# Reading a Nanobody Interface, One Mutation at a Time

The target is the HicB-like antitoxin of toxin-antitoxin system domain-containing protein from Lactobacillaceae.

Target sequence: MKKPNVVSYPAIFDNQNNEGYYTVTFPDIPDTVSQGKTLEEAIHEAPDAIAIALPDYEKYPHSSDIQQIQAKNPDKIVRMVSVNMNAKM

Starting nanobody, numbered sequentially along the chain: QVQLQESGGGLVQAGGSLRLSCAASGTTSNIYSMGWYRQAPGKEREFVATIFPGGVTNYADSVKGRFTISRDNAKNTVYLQMNSLKPEDTAVYYCAVKVLLDPSSGIAPKYWGQGTQVTVSS

Folding the sequences together gives this model.
Amino acid sequence: MKKPNVVSYPAIFDNQNNEGYYTVTFPDIPDTVSQGKTLEEAIHEAPDAIAIALPDYEKYPHSSDIQQIQAKNPDKIVRMVSVNMNAKM
Amino acid sequence: QVQLQESGGGLVQAGGSLRLSCAASGTTSNIYSMGWYRQAPGKEREFVATIFPGGVTNYADSVKGRFTISRDNAKNTVYLQMNSLKPEDTAVYYCAVKVLLDPSSGIAPKYWGQGTQVTVSS
């Protein structure tokens, strides 16, 4: 089975404690994280967090349904984040 | 290379507490993340908690509110404070670290400790 060149995962963007930044977590990839000073920066930086984590997995984690993730996080921003794994080689 | 030594495991009654420690030695200046995983007999190893630079943490849902991860950067040591322990927390707990070897390529190998047994009796 071929690994896909582009993978996508839902990400949760949390402006924790109004500390002037966003923390980005991934329900399907719990051992990675990213940050950004603004939502726009956090979205821009989020693909690298996926790319650093996925090589640890023999099989890539399943990508959850974004609507189910948003339902569990009604007060947070949830977006799909895509990364081209070949571009990181 | 990084060497990891866990300690603090043992036998405890349900509702009790334990504190795990993991000391990292060797080439520790480039540690990206430090974390804890666990594996019960006959089950796959599962994520428990991770701490990142700047103090950002993440936890498995099953341990949120009961477990706290922290690190002492001067000692290159990560801790897991485990409160309100339940029989289902029984497992071998493994320390793991990722070392960022090449920021431009994102190469970050993961190193594992040998594990420490935690047993929670009812």

Every structure and every verdict on binding below was computed by prediction; none was measured.

## 1. Aspartate in place of Pro53

This mutation, in the second binding loop (CDR2), was computed to be favorable, and aspartate at position 53 was carried into the running best. Neither the old proline nor the new aspartate held a lasting contact with the target. The mutation swapped a rigid, uncharged residue for a flexible, negatively charged one, but the contacts do not show why that helped.

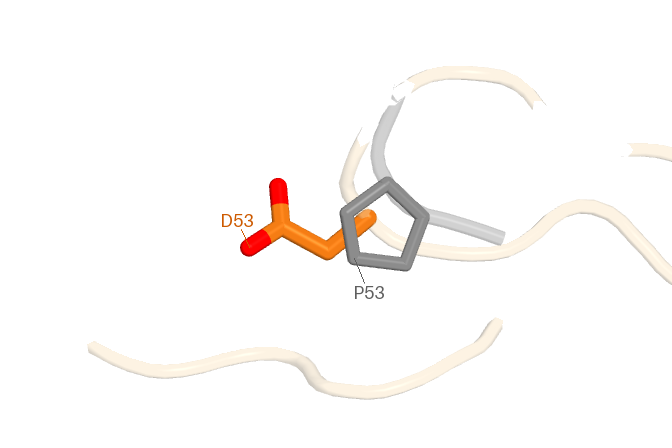
Aspartate in place of the binder's Pro53, with the old side chain in gray and the new one in orange; no target residue, which would be blue, is close enough to be drawn. Here and below, any dashes link polar atoms that lie close in one sampled model; a bond that most other predictions lack is treated as absent in the text.

## 2. Leucine in place of Gly54

One position along in CDR2, this mutation was computed to be unfavorable, so glycine stayed. Gly54 had made no steady contact with the target, whereas the leucine lay against the target's Gln35. Elsewhere, the binder's Ala108 lost its contact with the target's Ile52. A likely reason is poor matching: leucine is greasy, and the glutamine it met is polar.

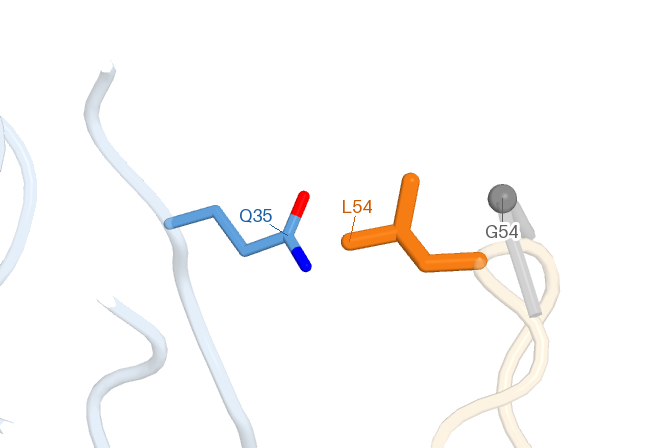
Leucine in place of the binder's Gly54, shown with the target's Gln35.

## 3. Serine in place of Tyr32

Tyr32 sits in the first binding loop (CDR1). Putting serine there was computed to be strongly unfavorable, and the running best kept its tyrosine. That tyrosine had rested on the target's Ile52 and hydrogen-bonded to the backbone of the target's Val33. With serine, the prediction gave no placement that could be trusted, so there are no new contacts to read. Serine can still form hydrogen bonds, but it is small and has no aromatic ring, which probably left Ile52 without its partner.

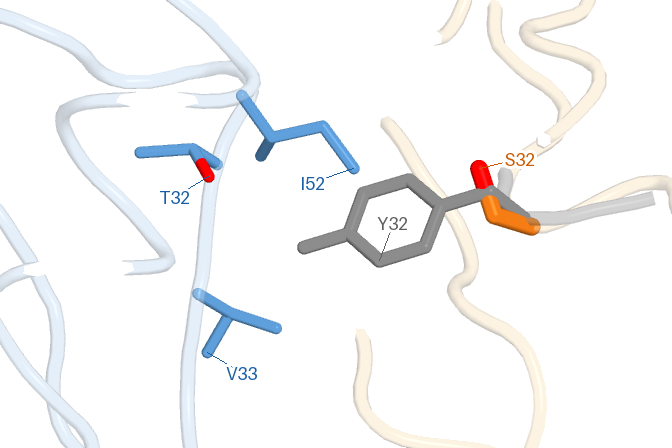
Serine in place of the binder's Tyr32, laid onto the earlier design's pose, with the target's Thr32, Val33 and Ile52.

## 4. Tryptophan in place of Thr50

Here the largest natural side chain replaced a modest one in CDR2, a mutation computed to be strongly unfavorable. The running best was unchanged. Thr50 had only grazed the target's Pro30 and Asp31, and the tryptophan variant had no reliable predicted pose. The probable problem was size, since a residue already this near the target may leave little room for a bulky ring system.

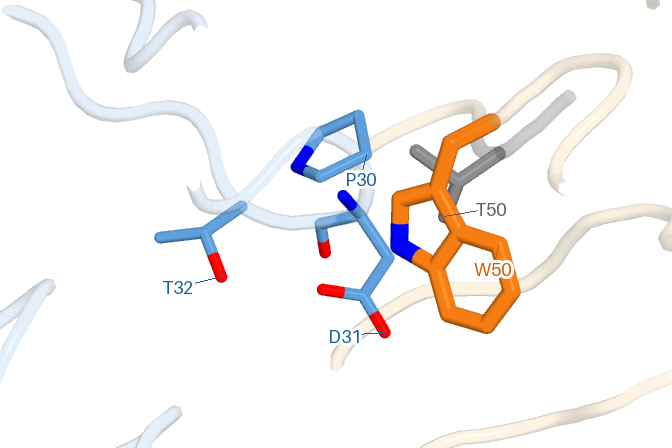
Tryptophan in place of the binder's Thr50, near the target's Pro30, Asp31 and Thr32.

## 5. Glutamate in place of Gly106

In the third binding loop (CDR3), this mutation was computed to be neutral, and glycine was retained. Gly106 had made only slight contact with the target's Ile52. Glutamate reached both Ile52 and the target's Asp48, but that brought two negative charges close together, and the binder's Ala108 lost its contact with Ile52. The added contact may have been offset by repulsion between the like charges.

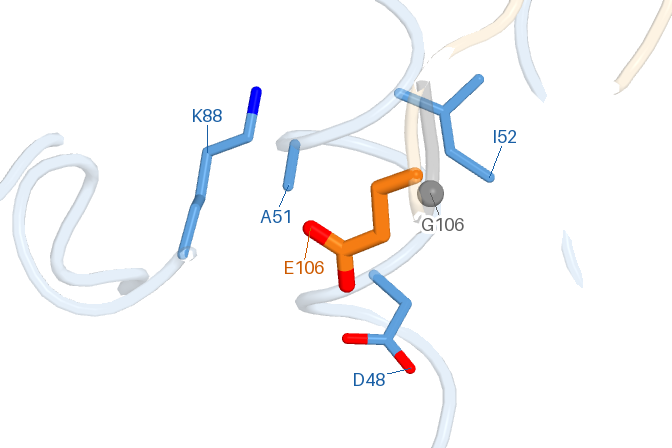
Glutamate in place of the binder's Gly106, with the target's Asp48, Ala51, Ile52 and Lys88.

## 6. Glutamate in place of Tyr32

A second mutation at this CDR1 position, this time to a negatively charged side chain, was again computed to be strongly unfavorable. Tyrosine remained in the running best. As before, what was at stake was its contact with the target's Ile52 and its hydrogen bond to the backbone of Val33, and no dependable pose emerged for the variant. Glutamate is longer than serine, so size alone is not the whole story; a charged group is likely a poor partner for greasy Ile52.

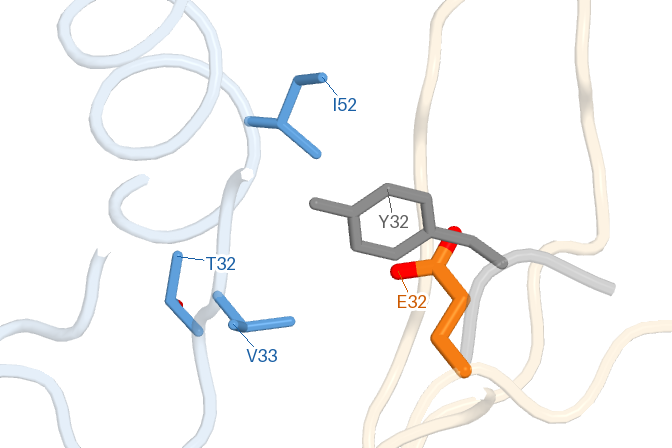
Glutamate in place of the binder's Tyr32, with the target's Thr32, Val33 and Ile52.

## 7. Glutamine in place of Lys110

Lys110 lies in CDR3, and replacing it with glutamine was computed to be strongly unfavorable; the lysine was kept. It had formed a salt bridge with the target's Asp31 while resting against the target's Asp56. Glutamine kept the contact with Asp56 but not the salt bridge, and Ala108 came away from the target's Ile52. Glutamine is polar but uncharged, so the lost attraction to an acidic patch is the likeliest cause.

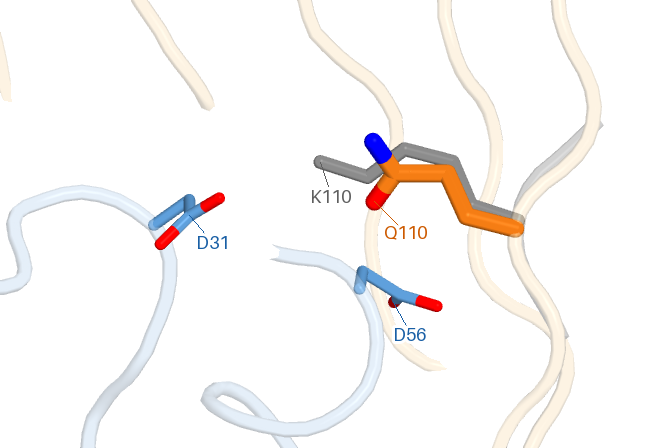
Glutamine in place of the binder's Lys110, with the target's Asp31 and Asp56.

## 8. Asparagine in place of Phe52

This CDR2 mutation exchanged a large aromatic residue for a small polar one and was computed to be strongly unfavorable, leaving the running best as it was. Phe52 had covered the target's Asp31, Thr32 and Val33. The asparagine variant had no trustworthy predicted pose. Asparagine probably offered too little greasy surface to replace what phenylalanine had supplied, especially beside Val33.

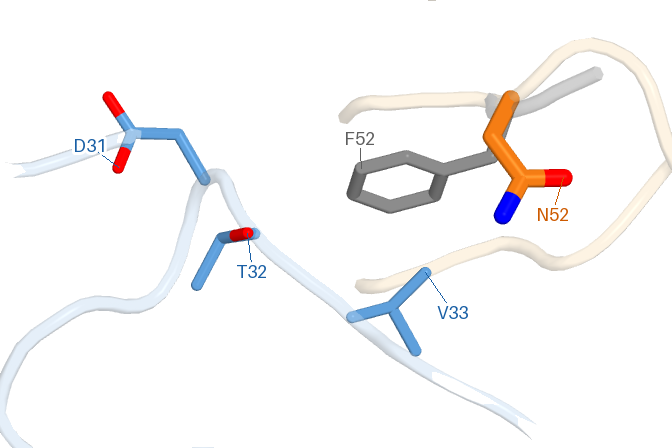
Asparagine in place of the binder's Phe52, laid onto the earlier design's pose, with the target's Asp31, Thr32 and Val33.

## 9. Lysine in place of Tyr32

Position 32 was changed once more, now to a positively charged residue, and the mutation was computed to be strongly unfavorable. Tyrosine stayed. Once again the prediction could not place the variant with confidence, so the tyrosine's contacts with the target's Ile52 and Val33 had no visible replacement. Serine, glutamate and lysine differ in size and charge, but all three lack an aromatic ring, the feature that most plausibly mattered here.

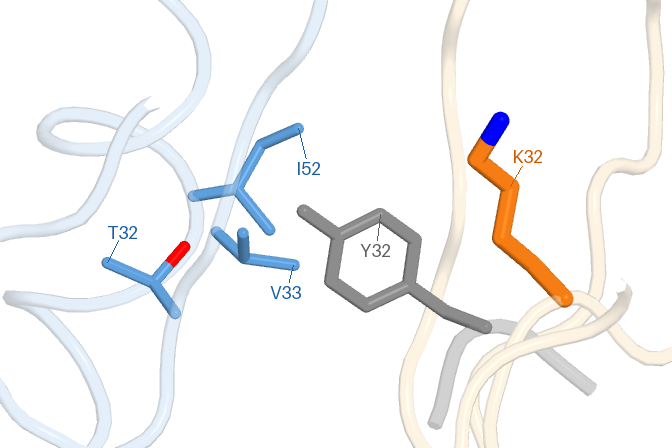
Lysine in place of the binder's Tyr32, with the target's Thr32, Val33 and Ile52.

## 10. Glycine in place of Asn30

Also in CDR1, this mutation was computed to be unfavorable, and asparagine was kept. Neither residue made a steady contact with the target. The one recorded loss was distant, between the binder's Ala108 and the target's Ile52. The same loss accompanied the neutral glutamate at position 106, so it is a weak explanation by itself. The contacts leave this result largely unexplained.

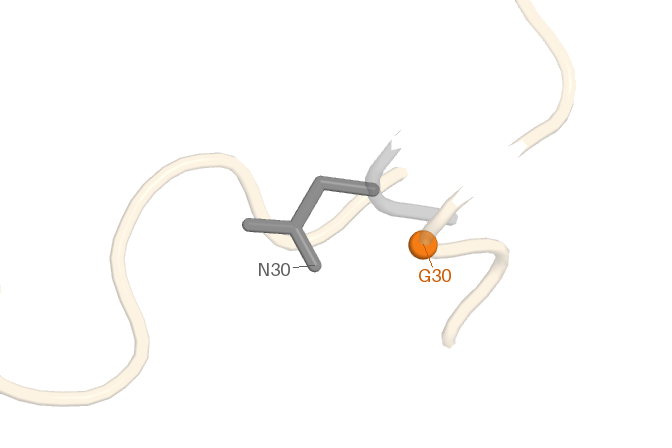
Glycine in place of the binder's Asn30; no target residue is close enough to be drawn.

## 11. Phenylalanine in place of Asn58

Asn58, in CDR2, gave way to a bulky aromatic residue, and the mutation was computed to be strongly unfavorable. The running best held on to asparagine, whose side chain had hydrogen-bonded to the backbone of the target's Pro30. Phenylalanine cannot make that bond through its side chain, and it is much larger. Either difference could have contributed, and without a confident pose for the variant the two cannot be separated at this step.

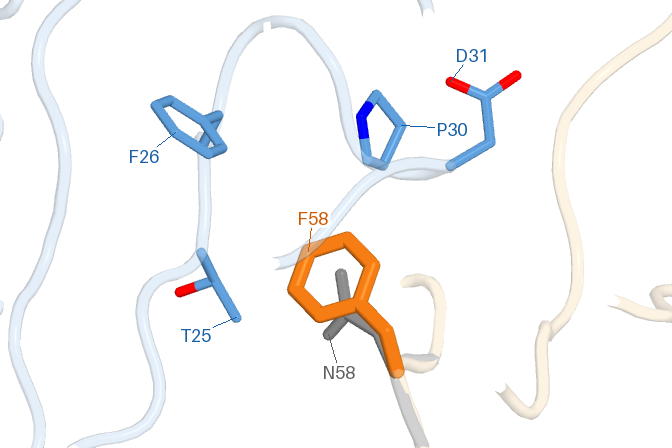
Phenylalanine in place of the binder's Asn58, laid onto the earlier design's pose, with the target's Thr25, Phe26, Pro30 and Asp31.

## 12. Leucine in place of Val56

Lengthening this CDR2 side chain slightly was computed to be neutral, so valine stayed. Val56 had touched the target's Thr23 and Val33; leucine kept both and added Gln35. Meanwhile, the binder's Tyr32 lost its hydrogen bond to the backbone of Val33. The gain and the loss may have roughly cancelled, as one greasy side chain stood in for another.

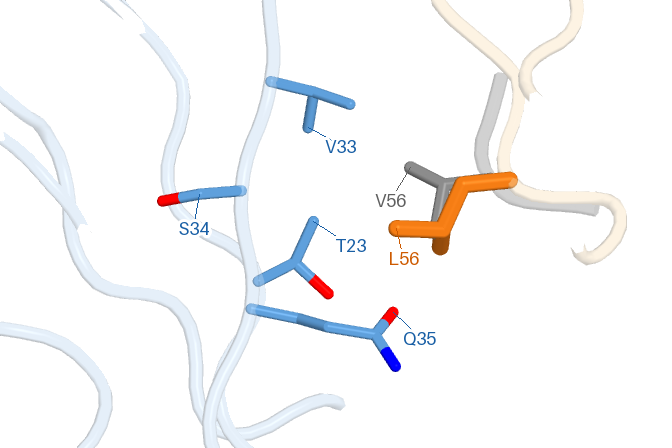
Leucine in place of the binder's Val56, with the target's Thr23, Val33, Ser34 and Gln35.

## 13. Arginine in place of Lys110

This mutation preserved the positive charge at position 110 but was computed to be unfavorable, and lysine remained in the running best. Arginine formed salt bridges with both of the target's acidic residues, Asp31 and Asp56, where lysine had bridged only Asp31. Yet the binder's Phe47 lost its contact with Asp31, and the binder's Lys98 lost its hydrogen bond to the backbone of Ile52. Arginine's bulkier head group may have disturbed these neighbors, at a cost the extra salt bridge did not repay.

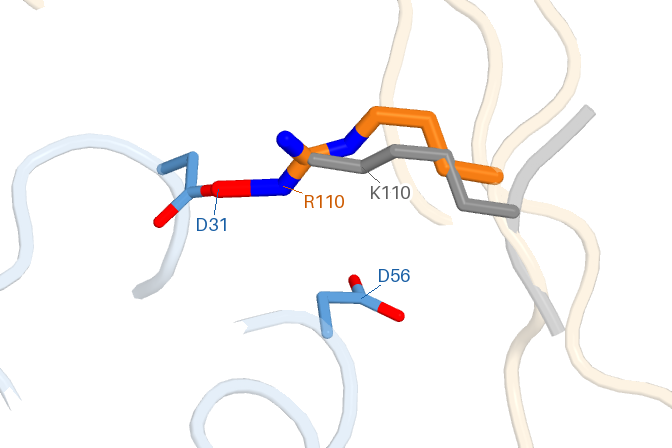
Arginine in place of the binder's Lys110, with the target's Asp31 and Asp56.

## 14. Isoleucine in place of Val56

Another greasy residue at position 56 was likewise computed to be neutral, and valine was retained. Isoleucine kept the contact with the target's Val33 but exchanged Thr23 for Gln35. Like leucine, it is only slightly larger than valine and equally uncharged, which fits the small effect.

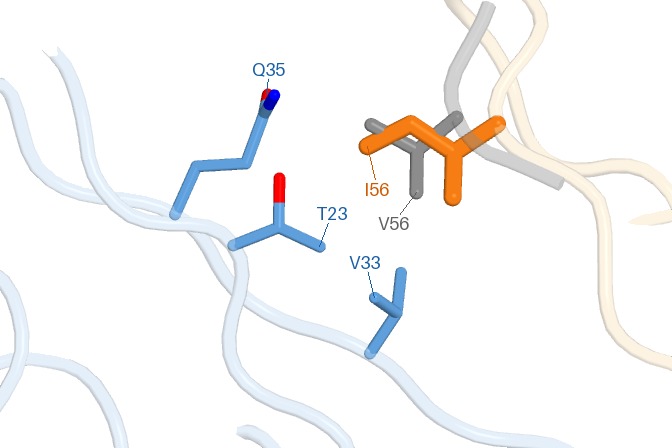
Isoleucine in place of the binder's Val56, with the target's Thr23, Val33 and Gln35.

## 15. Proline in place of Asn58

The second mutation at position 58 was computed to be neutral, leaving asparagine in the running best. Proline gave up the hydrogen bond to the backbone of the target's Pro30 and only brushed that residue. Tyr32's hydrogen bond to Val33 and Ala108's contact with Ile52 also vanished, while the binder's Tyr37 gained contact with the target's Asp31. Since this step tolerated losing the asparagine's bond, phenylalanine's size looks the likelier reason for its poor showing.

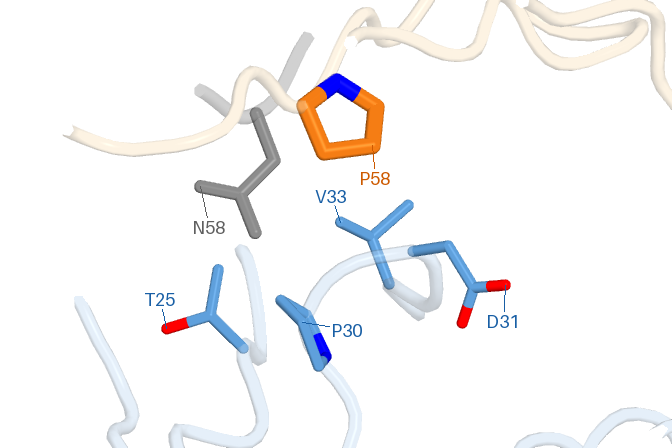
Proline in place of the binder's Asn58, with the target's Thr25, Pro30, Asp31 and Val33.

## 16. Leucine in place of Gly106

At the CDR3 position where glutamate had been tried, leucine was computed to be favorable and joined the running best. Glycine had made only slight contact with the target's Ile52, while leucine rested against the target's Asp48. Leucine adds bulk, as glutamate did, but brings no negative charge near that aspartate, which may be why it did better.

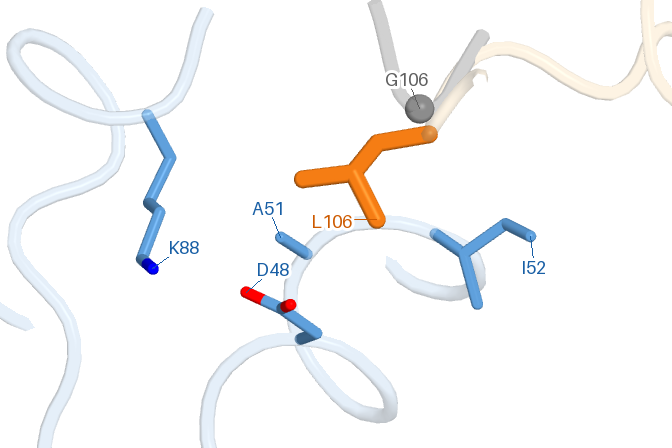
Leucine in place of the binder's Gly106, with the target's Asp48, Ala51, Ile52 and Lys88.

## 17. Leucine in place of Phe52

This CDR2 mutation was computed to be favorable, and leucine replaced phenylalanine in the running best. Leucine itself touched only the target's Val33, giving up Asp31 and Thr32. Around it, however, the binder's Asn58 gained contact with Val33, and Lys98 gained contact with Ile52. A smaller side chain that is still greasy may have let these neighbors settle closer, something polar asparagine had not achieved.

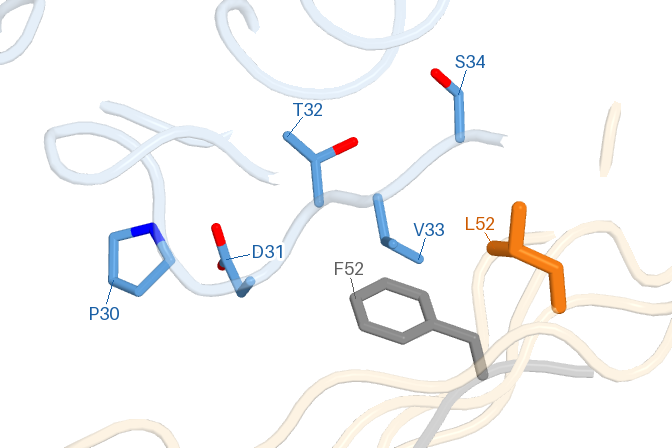
Leucine in place of the binder's Phe52, with the target's Pro30, Asp31, Thr32, Val33 and Ser34.

## The final design

The overall best was the design from this last step, carrying Asp53, Leu106 and Leu52. Taken together, these mutations were computed to be strongly favorable relative to the starting nanobody.

Final nanobody: QVQLQESGGGLVQAGGSLRLSCAASGTTSNIYSMGWYRQAPGKEREFVATILDGGVTNYADSVKGRFTISRDNAKNTVYLQMNSLKPEDTAVYYCAVKVLLDPSSLIAPKYWGQGTQVTVSS

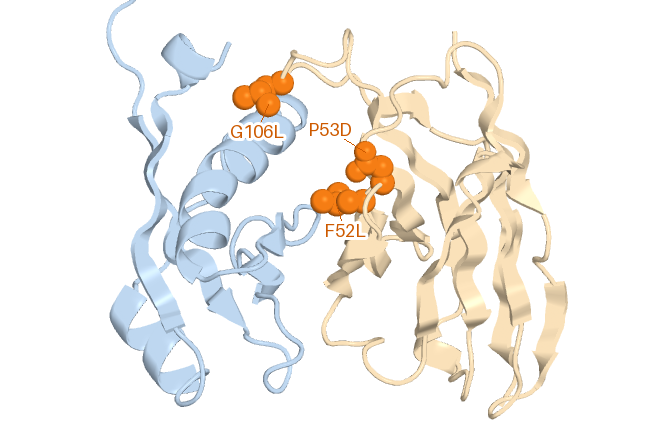
The whole final complex, with the target in pale blue, the binder in pale orange, and the side chains that differ from the start as orange spheres.

## What this target wants from a binder

The predictions favor a binder that pairs positive charge with the target's acidic residues and greasy side chains with its exposed hydrophobic ones. At position 110, lysine suited Asp31 and Asp56 better than uncharged glutamine or bulkier arginine. Lys98 also bridged Asp56, and the framework residues Tyr37 and Phe47 met Pro30 and Asp31, but these three were never varied, so their importance is inferred from contacts alone.

Beside Ile52, position 32 favored tyrosine over every substitute tried, none of them aromatic. Near Val33, position 52 favored leucine over phenylalanine, and both over asparagine, while position 56 accepted valine, leucine or isoleucine equally. Position 106 favored leucine, which in the final model touched Asp48, Ile52 and Lys88.

The predictions advise against adding bulk at positions 50 and 58, a greasy side chain at position 54, or a negative charge near Asp48. Position 58 accepted asparagine or proline. Aspartate at position 53 and asparagine at position 30 were also preferred over the alternatives tried, though the contacts do not say why, so those two preferences are best treated as observations rather than rules.